An aspartate sits just ahead of an exposed strand in the target, the DNA mismatch repair protein MutT from Paenibacillus, offering a binder both backbone hydrogen bonds and a negative charge. All structures and binding changes here come from prediction, not measurement.

Target sequence: MELIAEISDIDIGLMRSNLPDQVHIRKAARAIILNESNQIALLYVSENNYHKLPGGGVETNETWSEALLREVKEEVGAKIEMISNLGFIIEHRGQHRLIQQSYCFLARAVEISHTPTFTKEEQANGFQLKWMDYEQAVSLIKHDKPKDYVGRFIQKRDFLFLQEVKMYCKDM

Starting minibinder: RPSLAEAIEEFLERYAKSGNPKEEGYKYIRRLLRNSDDDDGNITINFDGFTATSVSFNNDNDDFTPSDDDQ

Predicted structure:
Amino acid sequence: MELIAEISDIDIGLMRSNLPDQVHIRKAARAIILNESNQIALLYVSENNYHKLPGGGVETNETWSEALLREVKEEVGAKIEMISNLGFIIEHRGQHRLIQQSYCFLARAVEISHTPTFTKEEQANGFQLKWMDYEQAVSLIKHDKPKDYVGRFIQKRDFLFLQEVKMYCKDM
Amino acid sequence: RPSLAEAIEEFLERYAKSGNPKEEGYKYIRRLLRNSDDDDGNITINFDGFTATSVSFNNDNDDFTPSDDDQ
């Protein structure tokens, strides 16, 4: 699995944080999911006005592929087949004393049979599933103006993940 | 082979006695994460106590509250 990038507070326009006495390492998994029309699934976060890829944190005794299948069922209402491993991004969120390692996969929806079953927190943040063409997805994330600390990391991270499939989608 | 938490803790105990143990520990963690895709879960690292402990983000009533931006 290939390292795509590391993103830090400096990369989102903030000053470098001092090294904390405690740091948390969190594992997460994401997917670029294509439907039968080759549209990509994005989640709109209406409370903070930005878009993100489906996915989430890895839970206890769960592999990152198991976490991804669970999150996609919840957020997209879909079963997926993995096409390829795109790599991973490491985020150094200094203000949260957090290092997050996010794995990303290119996948195809082979069954879309449910409406999303968002968690209470996701519902409170106004999550909405949207399907759109690749170029629309890239444009939306590129032009997002998240004002929150985490949203700025998500924008940079998911834009880079989308860039990883540009060469793949070029051959489609 | 050792888990990611075990490897980090062993490093902190054995090699982080330099003049800047947080800096050396942080460099080691970055190297491990850049070269590892193991299924080790979430970890909390305490540089003062030289510990690395597996943790859970699920409702387990601990004081750890990471960001939930990925839900």

That aspartate is target D21. The binder's first strand pairs with target V23 and I25, while its second helix lies against target L3, E6 and L19. Below, residues belong to the binder unless marked as the target's.

## Variant 1

What does E23P/F64W/S67Q do?

It brings a large predicted loss, with no reliable bound arrangement. E23 only grazed target L19, and F64 and S67 had no lasting contacts. Proline may disrupt helix 2, though its effect is not isolated.

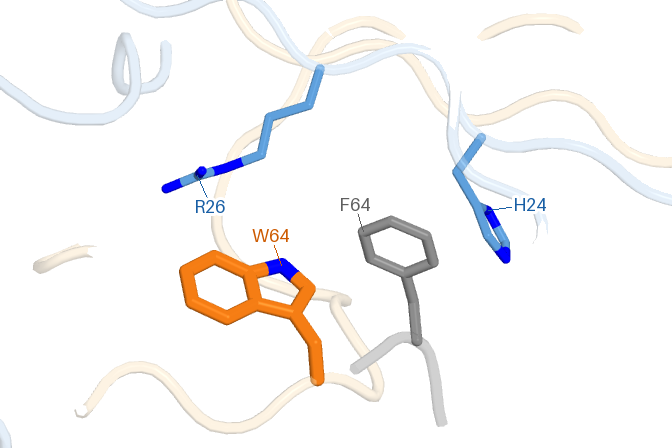
F64W overlaid on the earlier pose, with the old side chain gray, the new one orange, and target H24 and R26 blue. The close-ups each come from a single predicted structure, whose polar contacts are dashed; the text follows the consensus of the predictions, so the two can differ.

## Variant 2

How do the loop mutations D48K/F57V/N58D fare?

They underperform in silico. K48 turns a like-charge pairing with target D21 into a salt bridge, but V57 loses phenylalanine's packing on target R26, and D58 merely brushes target E59. D60 also approaches the acidic target E74. These costs may outweigh the bridge.

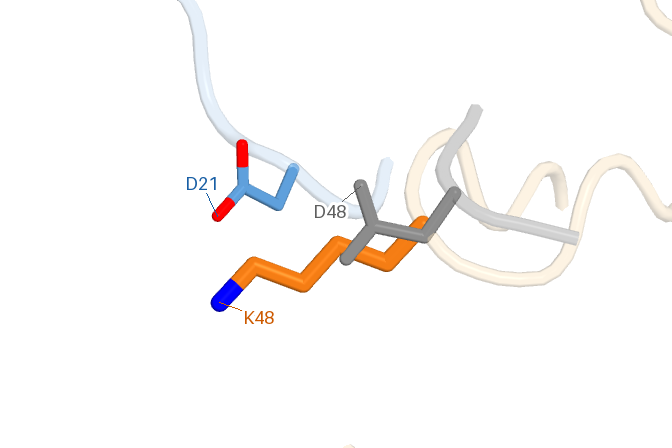
D48K beside target D21.

## Variant 3

What follows from Y26N/R34H/Q71F?

The predicted loss is large, and the binder's placement becomes uncertain. In helix 2, Y26 lay against target L19 and I99, and R34 salt-bridged target E6; terminal Q71 had no stable partner. Small, polar asparagine probably cannot replace the aromatic packing.

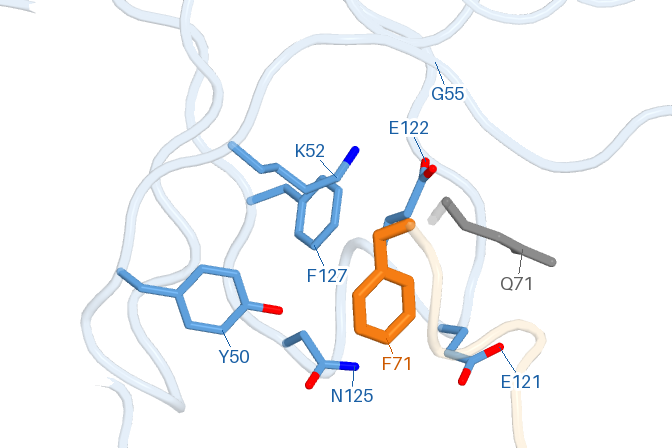
Q71F near target Y50, K52 and F127.

## Variant 4

How does strand 1 respond to I43L/I45F/N46M?

The variant badly underperforms in silico. Backbone pairing survives, but F45 loses side-chain contact with target V23, and M46 touches target Q22 without the former hydrogen bond. The binder shifts, and D39 leaves target T63 and W64. Extra bulk may fit poorly along this strand.

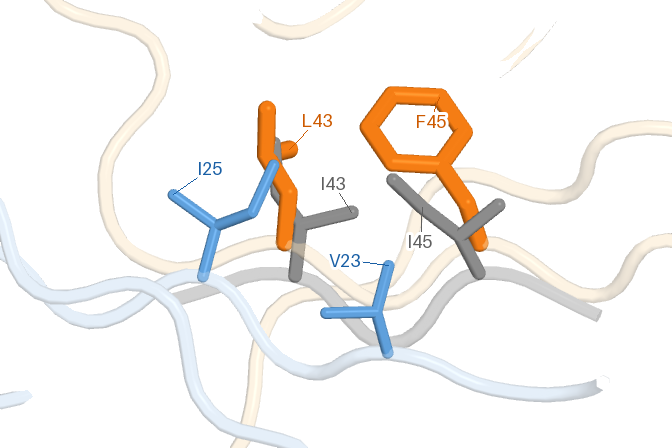
I45F and I43L with target V23 and I25.

## Variant 5

What about L33F/F47M/Q71M?

A large predicted loss results, with no dependable pose. L33, in helix 2, rested on target I25, and the F47 ring on target D21 and V23. Both replacements remain hydrophobic, so shape may matter at either position.

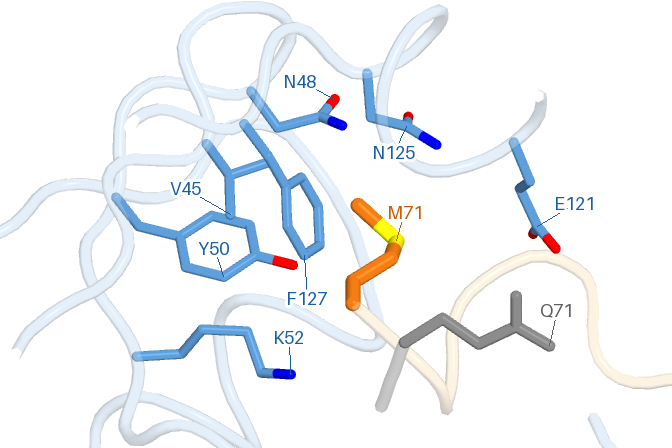
Q71M near target Y50, K52 and F127.

## Variant 6

Does T44V/D48Y/D70E help or hurt?

It gives a predicted loss. V44 keeps the strand's packing but lacks threonine's hydroxyl, and the hydrogen bond to target H24 disappears. Y48 removes the like charge but scarcely reaches target D21, and E70 stays unengaged. D39 also loses target W64, so missing hydrogen bonds are a plausible cause.

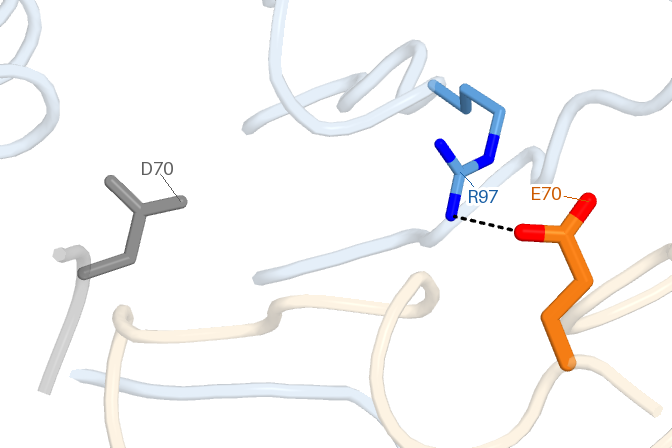
D70E near target R97, with the old binder overlaid on the new pose.

## Variant 7

Where does D39W/F47V/Q71T leave the design?

Far behind in silico, without a credible docked structure. Loop residue D39 hydrogen-bonded to target W64, and F47 covered target V23. Tryptophan may crowd the first site, while valine may underfill the second.

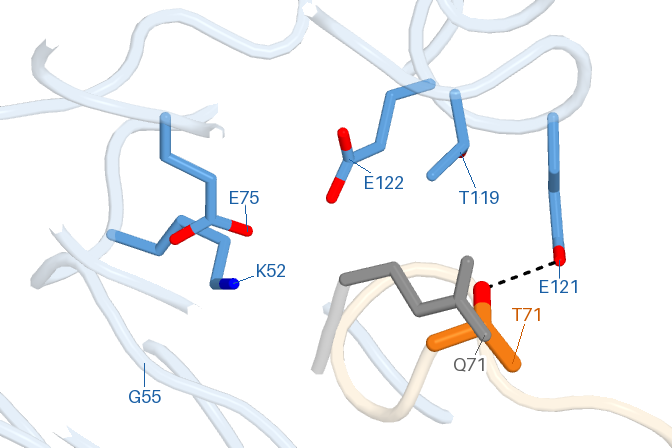
Q71T near target K52, E121 and E122.

## Variant 8

What is the effect of R34I/I45V/D69V?

A predicted gain makes this the current lead. I34 keeps contact with target L3 but surrenders the salt bridge to target E6, against which R30 now packs. V45 stays paired with target V23 and releases target I25, which I29 picks up. V69 finds no steady partner. A smaller strand residue may let helix 2 settle better, but the mutations are not separated.

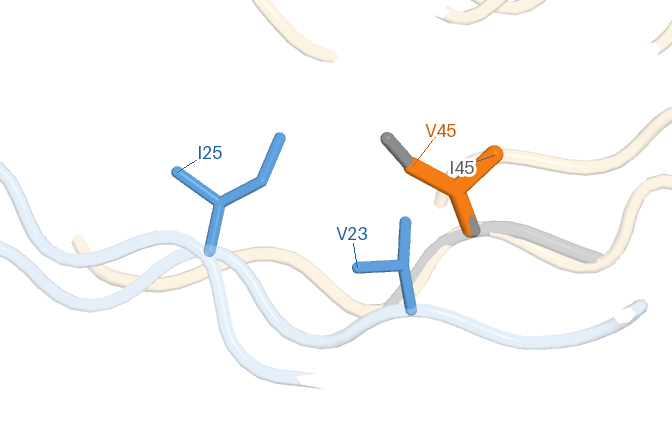
I45V with target V23 and I25.

## Variant 9

How does R1G/D48K/N61S compare with the current lead?

Predicted binding is essentially unchanged, so the lead stays. Position 1 remains unengaged, S61 touches target E121, and K48 again bridges to target D21 as N46 loses its hydrogen bond to target Q22. Correcting this charge mismatch seems to offer little overall.

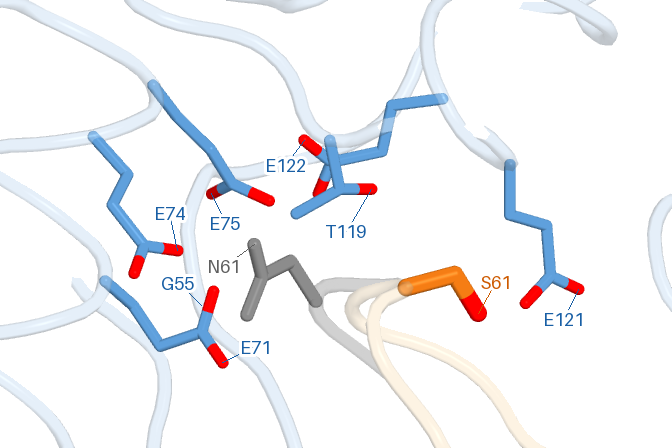
N61S near target E121 and E122.

## Variant 10

What happens with G41S/N46D/N58K?

It outperforms in silico and becomes the current lead. Where loop residue G41 only skimmed target K27, serine packs against target K27 and V58 and hydrogen-bonds to their backbones. Neighboring N42 gains backbone pairing with target I25. D46 loses the hydrogen bond to target Q22 and K58 has no lasting contact, making serine's small hydroxyl group a plausible but unproven contributor.

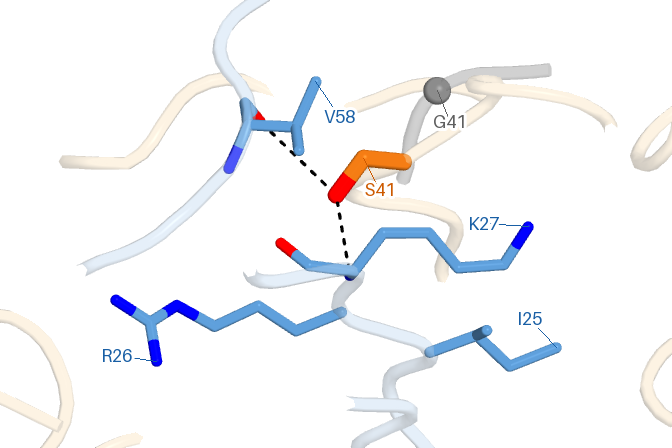
G41S with target K27 and V58.

## Variant 11

Which way does E23T/Y26E/Q71N move the prediction?

Toward a large predicted loss, with no settled pose. E23 was peripheral, but Y26 covered target L19, V23 and I99, a hydrophobic patch likely to disfavor glutamate. In the current lead, Q71 also rests on target R93 and bonds through its backbone to target R30 and R157, so shortening it could contribute.

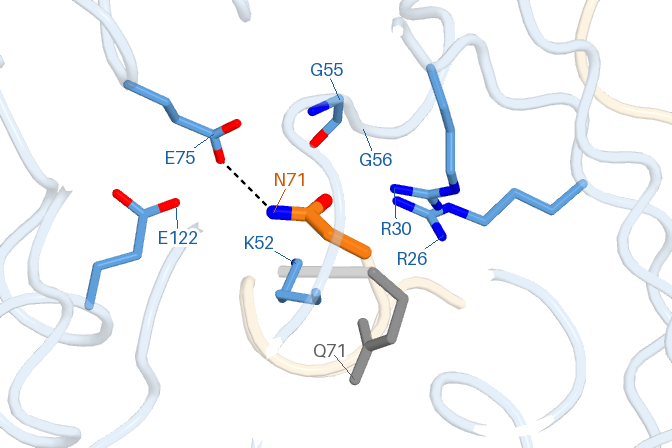
Q71N near target R26, R30 and K52.

## Variant 12

What comes of L33D/V55Y/Q71M?

It underperforms heavily in silico and cannot be placed reliably. L33 packed against target Q101 and bonded to it through the backbone, whereas V55 had no steady contact. Aspartate, charged and a poor helix former, may unsettle helix 2, though the other mutations could also matter.

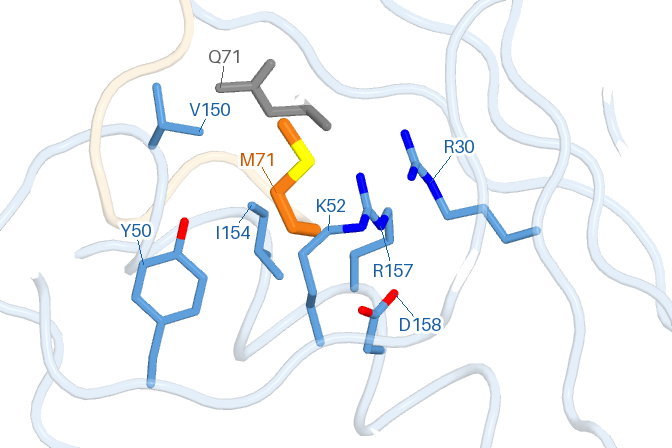
Q71M overlaid on the earlier pose, near target R30 and R157.

## Variant 13

How does L4I/D37I/Q71F perform?

It shows a large predicted loss. I4, in helix 1, remains peripheral. I37 trades packing on target M1 for a backbone hydrogen bond to target W64, while D39 loses contacts with target T63 and W64. F71 leaves the target's arginines for target K52, N125 and F127. The new loop and tail contacts apparently fail to replace the old.

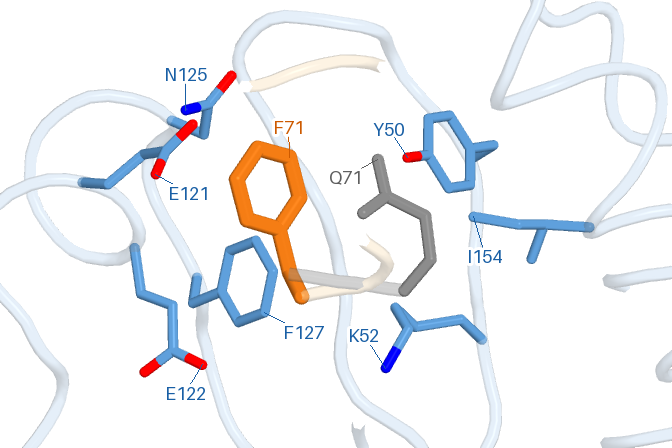
Q71F with target K52, N125 and F127.

## Variant 14

And D38S/N42H/P66F?

The predicted loss is large, and no trustworthy pose emerges. D38 salt-bridged target K27, N42 hydrogen-bonded to target H24, I25 and V58, and P66 hardly met the target. Removing a charge and inserting a ring may disrupt the polar network leading into strand 1.

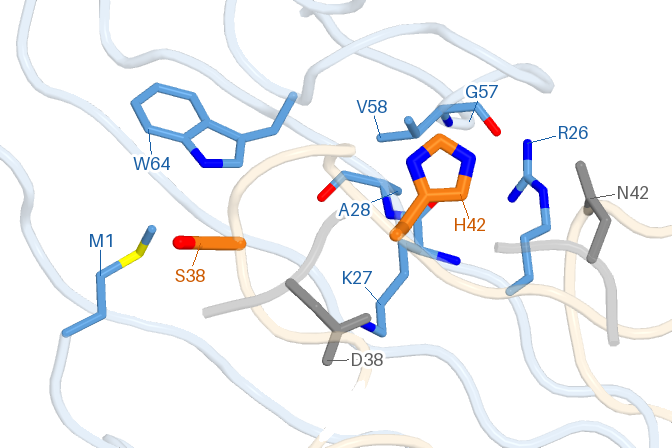
N42H and D38S overlaid on the earlier pose, near target K27 and V58.

## Variant 15

What does S41D/F47L/P66V yield?

It underperforms in silico. D41 loses serine's contacts with target K27 and V58, perhaps because a carboxylate cannot donate hydrogen bonds. L47 keeps backbone pairing with target D21 but loses the ring's packing. V66 reaches target R97, yet the binder shifts and Y26 leaves target P20 and V23.

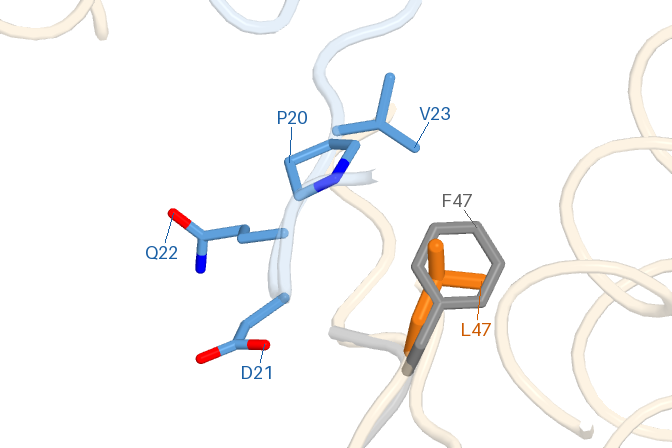
F47L with target D21 and V23.

## What the target wants

The best design is variant 10, which combines R34I/I45V/D69V with G41S/N46D/N58K for a large predicted gain over the start and a confidently modelled interface.

Final sequence: RPSLAEAIEEFLERYAKSGNPKEEGYKYIRRLLINSDDDDSNITVDFDGFTATSVSFKNDNDDFTPSDVDQ

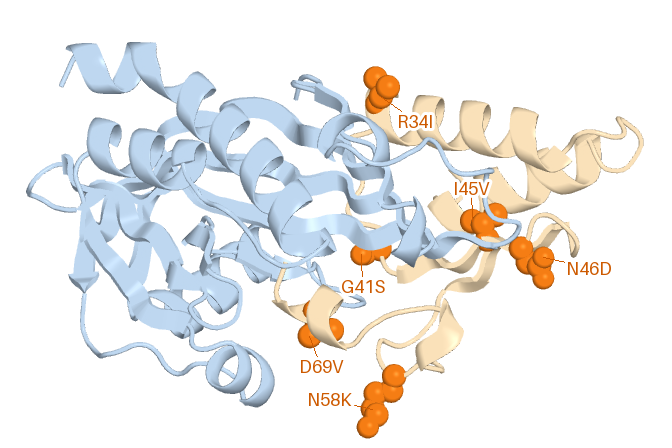
The final complex, with the target pale blue, the binder pale orange, and side chains that differ from the start as orange spheres.

Because mutations come in groups, preferences at single positions are inferences. The predictions favor a binder whose residues 42 to 47 run along target D21 to I25, pairing backbone to backbone, with hydrogen-bonding N42 and T44, compact V45 and aromatic F47. In the preceding loop, they favor a small hydroxyl-bearing residue at 41 and aspartates at 38 and 39, facing target K27 and W64.

In helix 2, they favor aromatic Y26 on the hydrophobic patch, aliphatic residues at 29, 33 and 34, and positive K22 and R30 opposite target D21 and E6. Q71 is best retained, since every variant replacing it loses heavily in silico, though always alongside other mutations.

The predictions discourage proline in helix 2, acidic residues at 26, 33 or 41, extra bulk at 45, and trading established packing for a new salt bridge.